User: The target is a BFN domain-containing protein from the Asgard group, possibly just one domain of it, and the binder is a nanobody.

Target: MKPLLDYDFEVGPVVIDKEGATSAIILHLTPGEPVVFPAEFVADIGEKAGLVVMHHKDRVVKIFPVANEDIYLLRIEISDLSRNFLKQLNFAFNDAKLSDIIFTTGVCLRGERCYYECYFIPDQLVVTLNELEDSLKKIPGVSRVVLKKVS

Starting nanobody: QVQLVESGGGSVQAGGSLRLSCAASGNTSILKEMGWFRQGPGKEREGVASIVIGSGRTYYTDSVKGRFTISQDNAKNTIYLQMNSLKPEDTAMYFCAGSDLPLGPFQRARLFDYWGRGTQVTVSS

A model of the two together, with the target as the first chain:
Amino acid sequence: MKPLLDYDFEVGPVVIDKEGATSAIILHLTPGEPVVFPAEFVADIGEKAGLVVMHHKDRVVKIFPVANEDIYLLRIEISDLSRNFLKQLNFAFNDAKLSDIIFTTGVCLRGERCYYECYFIPDQLVVTLNELEDSLKKIPGVSRVVLKKVS
Amino acid sequence: QVQLVESGGGSVQAGGSLRLSCAASGNTSILKEMGWFRQGPGKEREGVASIVIGSGRTYYTDSVKGRFTISQDNAKNTIYLQMNSLKPEDTAMYFCAGSDLPLGPFQRARLFDYWGRGTQVTVSS
Repeated sequence: MKPLLDYDFEVGPVVIDKEGATSAIILHLTPGEPVVFPAEFVADIGEKAGLVVMHHKDRVVKIFPVANEDIYLLRIEISDLSRNFLKQLNFAFNDAKLSDIIFTTGVCLRGERCYYECYFIPDQLVVTLNELEDSLKKIPGVSRVVLKKVS
Repeated sequence: QVQLVESGGGSVQAGGSLRLSCAASGNTSILKEMGWFRQGPGKEREGVASIVIGSGRTYYTDSVKGRFTISQDNAKNTIYLQMNSLKPEDTAMYFCAGSDLPLGPFQRARLFDYWGRGTQVTVSS
């Protein structure tokens, strides 16, 4: 079983390198207006749905093609980031078999307040979502747990 | 016990390159993540780059992305930091660090268990 923090991957689509490593366009972004991607971009992805994540710190929008739309956000607000906390967090994820993670990130604000977030598919969990949430809340150093389905 | 020994520091002009090495010895099987920190004059020690041992997942601070590359040679228990397009603000003492726990996005000095003595990198304009 991989440690929890070995799952801190940005997972994106496999790029098919036909004539180059990338393709690019310029799209104009107007609030409230739809953004339309070229049909060939969408066709090459091969999935009908995507998890769209706004990464606020970097001001980047990421799109993760998904076959399974049953996706949850787990956000853990950490008041005391320590090695012992990370060991307990790693154990809780492994114990619950939380392994199907699409995207994860973390940020620490001034002082010792940190956030860990992941977007995951719960199909492989061996506990209920409520049981997962309750176990995470018991870890010393956790100030809040948010667990909600992405809509 | 784990010991970490850095090498490869020195002086270069802006735009130049350096490659740092960190060799681990002792009970190296306990190391789950290794990385580089740096401390400039009058500044706090900050994370630069790290690598999860085995999987090879890497993390970089924003100011070095695209310029620095961390890599590992597990057969030699060694990590490397290739530093390209060096700037005067990269001037610092660079420290190798190790952890018996993967730290993910949390590259905080307090979370690392093992430290080298550091190697000086000086970038002149």

What is the site like?

Advisor: On the target, strands carrying Ile78, Thr104 to Cys108 and Cys114 to Tyr116 lie beside a loop with Leu81 and Ser82 and a helix with Arg83, Leu86, Lys87 and Asn90. Numbering is sequential along each chain, with no antibody scheme. All structures and binding outcomes here are predictions from modeled complexes, not measurements.

User: Is Y59S/D100S/L111S affinity-enhancing, affinity-reducing or neutral?

Advisor: Affinity-reducing, as predicted, with no reliable pose. Binder Leu111, in CDR3, rests against target Leu81, Ser82, Arg83 and Leu86, a surface that small, polar serine probably cannot cover. Binder Tyr59 and Asp100 have no stable contacts to lose, though their changes may also matter.

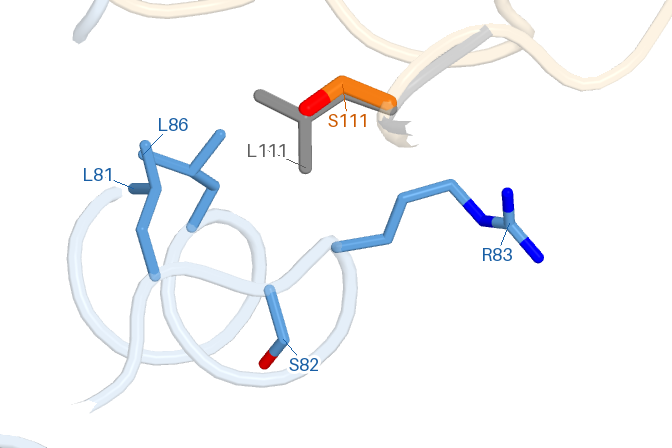
L111S is shown with the old side chain gray, the new one orange, and target Leu81, Ser82, Arg83 and Leu86 blue. These views use one predicted model apiece and draw its polar contacts as dashes; only those that persist from model to model count as bonds in the text.

User: In which direction does R57N/L103G/R108E move binding?

Advisor: Downward: predicted binding deteriorates, and the placement becomes uncertain. Binder Arg57 and Arg108 only graze the target, but Leu103 lies against target Leu86. Glycine removes that side chain and may loosen CDR3.

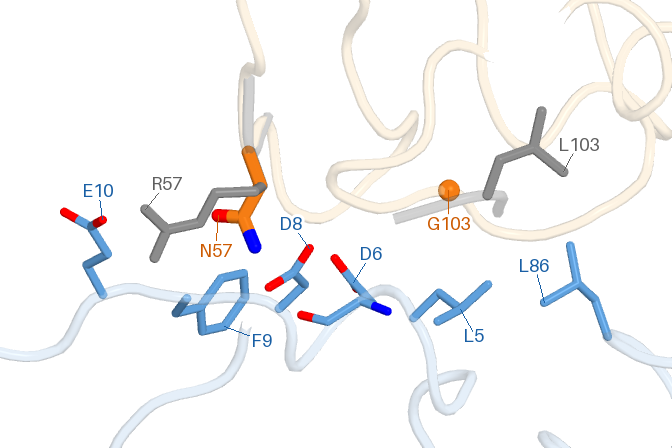
R57N and L103G are shown with target residues including Asp8 and Leu86.

User: How is binding affected by L101P/L111V?

Advisor: Negatively, in the model, which finds no dependable pose. Both binder leucines contact target Arg83 and Leu86, and Leu101 also reaches Lys87. Proline constrains the backbone and valine is shorter, so either could spoil the fit.

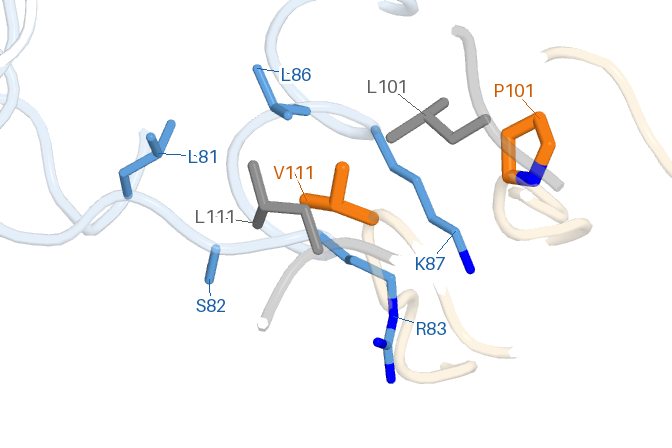
L111V and L101P appear with target Leu81, Arg83, Leu86 and Lys87.

User: Does V52I/P102N improve binding, or is it a liability?

Advisor: It improves predicted binding. Binder Pro102 has no stable contact, whereas Asn102 forms a backbone hydrogen bond with target Asn90, perhaps because removing proline frees the main chain. Binder position 52 stays out of contact. Binder Arg57 gains a hydrogen bond to target Ile101's backbone and Arg108 settles against target Cys108, while binder Leu101 loses target Leu86. This design becomes the parent sequence.

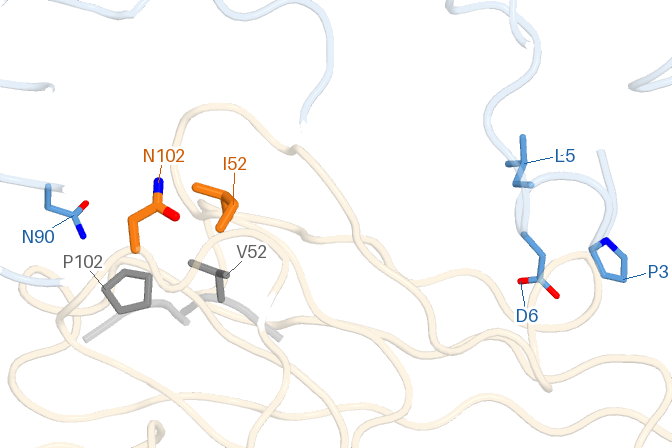
P102N and V52I are shown with target Pro3, Leu5, Asp6 and Asn90.

User: Does L103V/R108F bind more tightly than the parent sequence?

Advisor: Yes, it is predicted to bind more tightly. Binder Val103 sits against target Leu86, which Leu103 only brushes in the parent. Binder Phe108 keeps arginine's contact with target Cys108 and adds Leu81. An uncharged ring plausibly suits that nonpolar patch, though the credit is shared. Both changes carry forward.

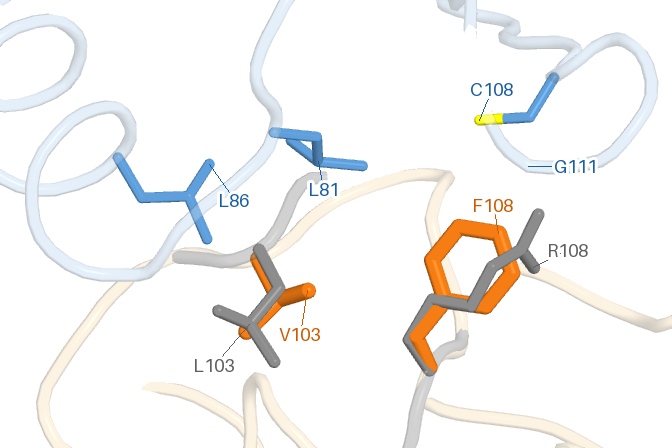
R108F and L103V are shown with target Leu81, Leu86 and Cys108.

User: Is Y59F/R110Y a gain-of-affinity pair?

Advisor: No, predicted affinity is about the same. Binder position 59, in CDR2, trades a hydrogen bond with target Thr104 for packing against it. Binder Tyr110 bonds to target Leu81's backbone, as arginine does, while binder Ser99 loses its hydrogen bond to target Arg83. The parent sequence stays.

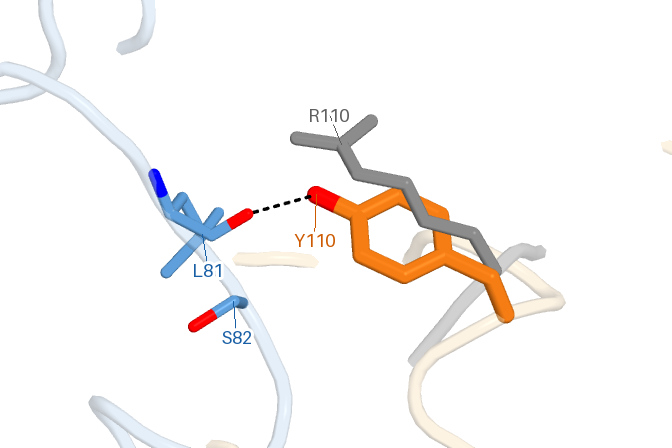
R110Y appears beside target Leu81 and Ser82.

User: How would you classify R57N/V103S/Q107I?

Advisor: Strongly affinity-reducing in the prediction, without a trustworthy pose. Binder Arg57 makes only glancing contacts and Gln107 no stable ones. The clearest suspect is serine replacing binder Val103, which would put a hydroxyl against nonpolar target Leu86.

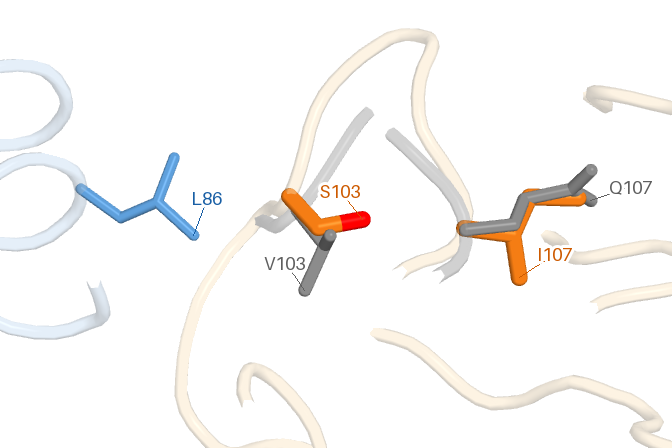
V103S and Q107I are shown with target Leu86.

User: Which way does binding go with Q107I/D113L?

Advisor: Sharply downward in the model, and no pose is convincing. Binder Gln107 has no stable contact, while Asp113 forms a salt bridge with target Arg83. Leucine cannot pair with that charge, which may contribute.

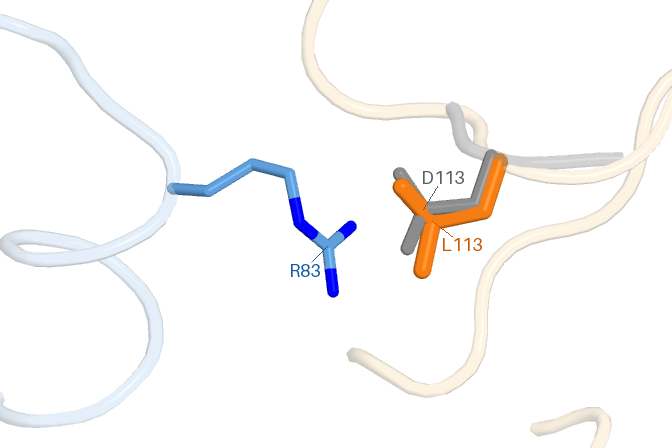
D113L appears beside target Arg83.

User: What does R57L/S99N/L111W do to binding?

Advisor: It weakens predicted binding greatly and leaves the pose unresolved. Binder Ser99 and the backbone of Leu111 both hydrogen-bond with target Arg83, and larger side chains, especially tryptophan, may crowd that spot. Binder Arg57 has little contact to lose.

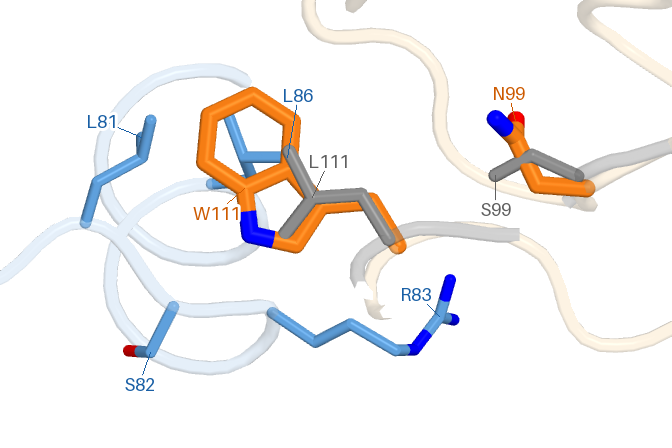
L111W and S99N are shown with target Leu81, Ser82, Arg83 and Leu86.

User: Is L101K/F106Y/F108V an improvement or a liability?

Advisor: A major predicted liability, with no secure placement. Binder Phe106 nestles among target Ile78, Leu81, Gly106, Cys108, Cys114, Tyr115 and Tyr116, where an added hydroxyl may not fit. Binder Lys101 would bring positive charge toward target Arg83 and Lys87, and Val108 offers less surface than phenylalanine.

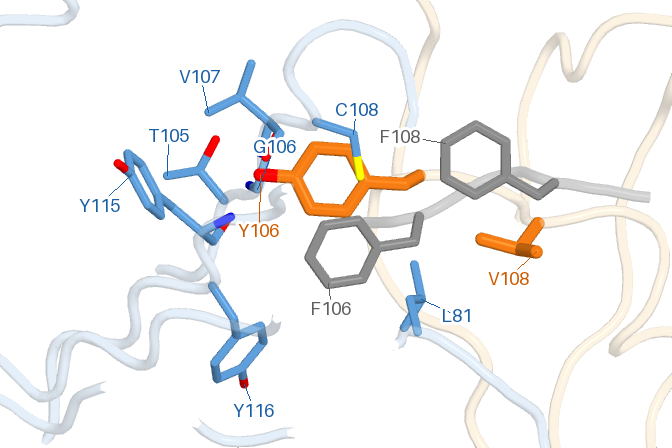
F106Y and F108V appear with target Leu81, Gly106, Cys108 and Tyr116.

User: Does S99W/F106T bind more tightly than the parent sequence?

Advisor: No, computed binding is far weaker, and the pose is unreliable. Threonine would leave much of binder Phe106's pocket empty, while tryptophan replaces binder Ser99's small hydrogen-bonding group near target Arg83 with a bulky ring.

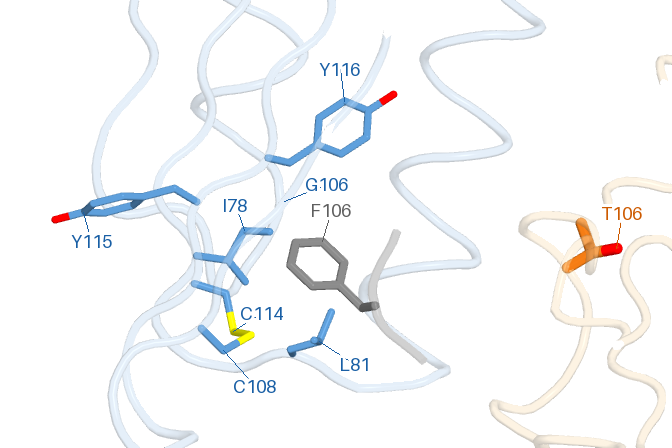
F106T is shown among target Ile78, Leu81, Cys108, Cys114 and Tyr116.

User: Does D100Y/P105Q/D113E gain affinity?

Advisor: No, it greatly reduces predicted affinity, with no clear pose. In this parent, binder Asp100 and Asp113 both form salt bridges with target Arg83. Tyrosine removes one charge and glutamate extends the other. Binder Pro105 lies on target Thr105, Gly106 and Tyr116, where glutamine may be too flexible.

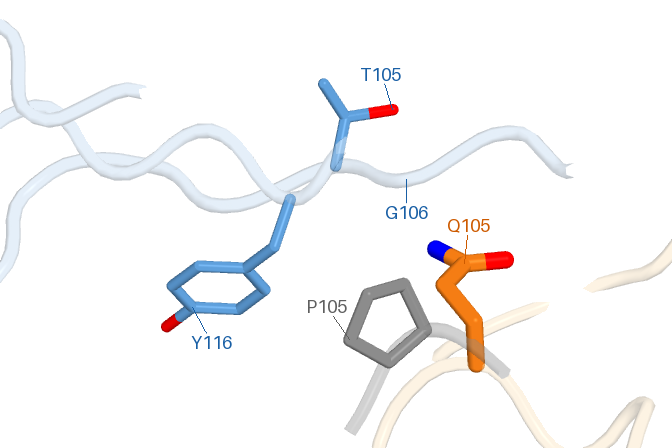
P105Q appears with target Thr105, Gly106 and Tyr116.

User: Is R57K/L111Y enhancing, reducing or neutral?

Advisor: Affinity-reducing, by prediction, and the binder takes a different pose. Binder Tyr111 retains the backbone hydrogen bond with target Arg83 and the contact with Leu86, but loses Leu81 and Ser82, suggesting that the ring fits less well. Binder Lys57 loses arginine's faint contacts.

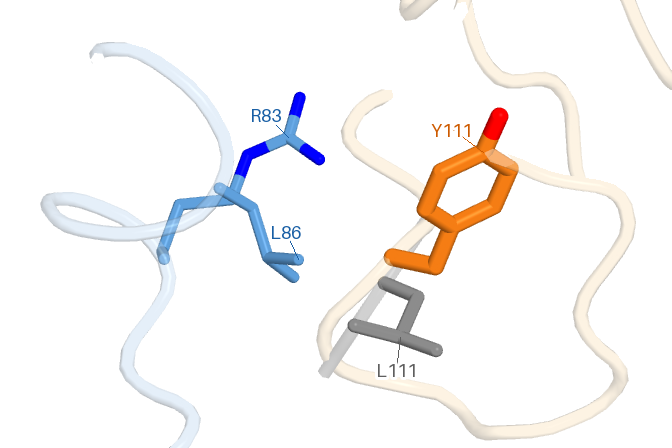
L111Y is shown with target Arg83 and Leu86.

User: In which direction does D100W/P105L shift binding?

Advisor: Steeply downward: modeled binding deteriorates and the placement is doubtful. The binder again gives up Asp100's charge beside target Arg83 and Pro105's compact ring against the strands. Either loss could be responsible.

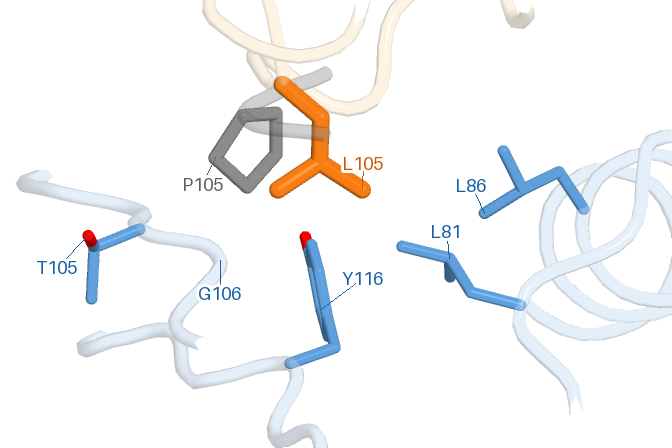
P105L appears with target Thr105, Gly106 and Tyr116.

User: How is binding affected by L101Q/F106Y/L111I?

Advisor: Very negatively in the prediction, with no settled pose. Binder Gln101 makes a contact with the target helix more polar, Tyr106 adds a hydroxyl in the pocket, and Ile111 branches closer to the backbone than leucine. Any of these could disturb packing.

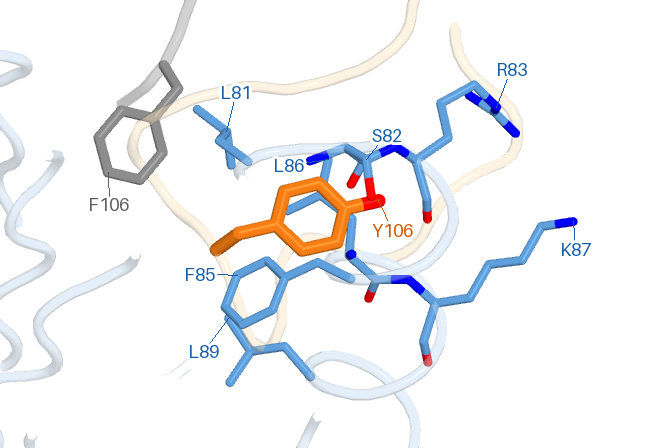
F106Y is shown with target residues including Leu81, Arg83 and Leu86.

User: Does Y59F/Q107I/D113L help or hurt?

Advisor: It improves predicted binding. Binder Phe59 packs against target Thr104 instead of hydrogen-bonding, and binder Pro105 now reaches Thr104 too. Binder Leu113 still lies against target Arg83 without the salt bridge, and Ile107 has no stable contact. Q107I/D113L alone does badly, so Y59F makes the difference here, despite the neutral result for Y59F/R110Y. The contacts don't explain that dependence. This becomes the parent sequence.

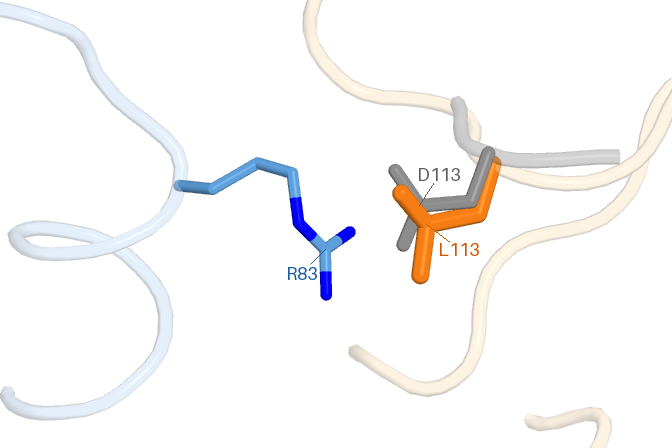
D113L is drawn next to target Arg83.

User: Does G54P/L111V bind more tightly than the parent sequence?

Advisor: No, expected binding is far weaker, with no credible pose. Valine probably cannot match binder Leu111's reach across target Leu81, Ser82 and Leu86. Binder Gly54 has no stable contact, but proline could distort CDR2.

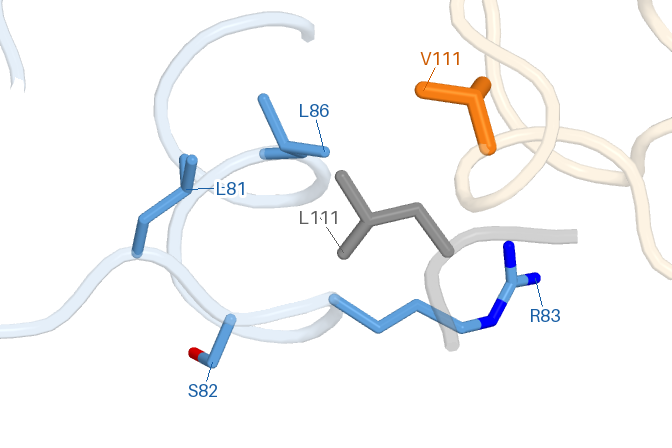
L111V appears with target Leu81, Ser82, Arg83 and Leu86.

User: Is E33Q/R57D/R110Y a gain-of-affinity combination?

Advisor: Yes, predicted affinity improves, although the contacts don't show why. Binder position 33, in CDR1, stays out of contact, and Tyr110 preserves the hydrogen bond to target Leu81's backbone. Binder Asp57 gives up the salt bridge with target Asp6 and the packing on Ile101 that arginine has in this parent. Binder Leu101, Phe106 and Leu111 each lose a contact too. All three changes are kept.

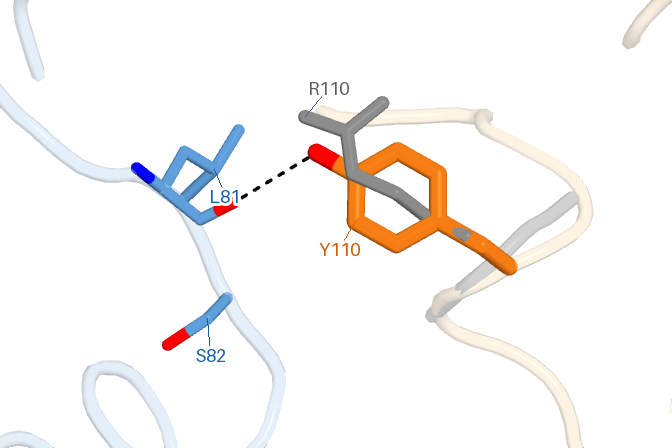
R110Y is drawn with target Leu81 and Ser82.

User: Which design is best overall?

Advisor: That one, which carries E33Q/V52I/R57D/Y59F/P102N/L103V/Q107I/R108F/R110Y/D113L. It has a confidently modeled interface and is predicted to bind far better than the start.

Its sequence: QVQLVESGGGSVQAGGSLRLSCAASGNTSILKQMGWFRQGPGKEREGVASIIIGSGDTFYTDSVKGRFTISQDNAKNTIYLQMNSLKPEDTAMYFCAGSDLNVGPFIFAYLFLYWGRGTQVTVSS

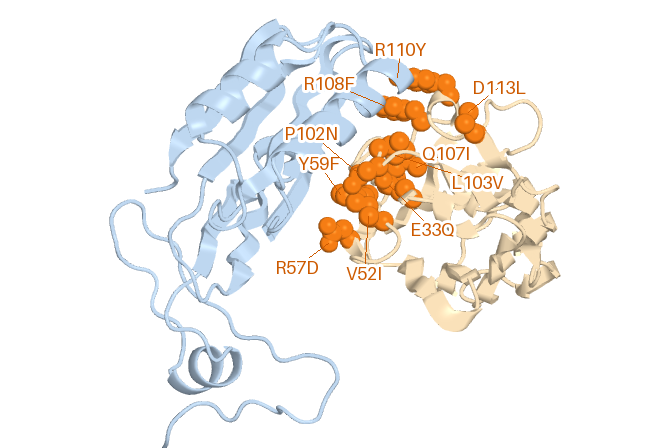
The final complex shows the target pale blue, the binder pale orange, and side chains that differ from the start as orange spheres.

User: What does this target want from a binder?

Advisor: The predictions favor a largely nonpolar CDR3. Binder Phe106 fills the pocket around target Ile78, Leu81, Cys108 and Tyr116, flanked by compact Pro105 and aromatic Phe108. Binder Leu101, Val103 and Leu111 cover the helix at target Arg83, Leu86 and Lys87.

Polar contacts surround this core. Binder Asp100 pairs with target Arg83, Asn102 has a backbone hydrogen bond with target Asn90, and Tyr110 bonds to target Leu81's backbone. Binder framework residues Asp62 and Lys65 pair with target Lys57 and Asp58. Salt bridges from binder positions 57 and 113 appear dispensable in some combinations, with Leu113 favored only alongside Phe59, which rests on target Thr104.

The predictions disfavor replacing binder Asp100, Leu101, Pro105, Phe106 or Leu111, even conservatively at the last two, and putting glycine or serine at 103. Every design tests several changes together, so these preferences for individual positions remain inferences.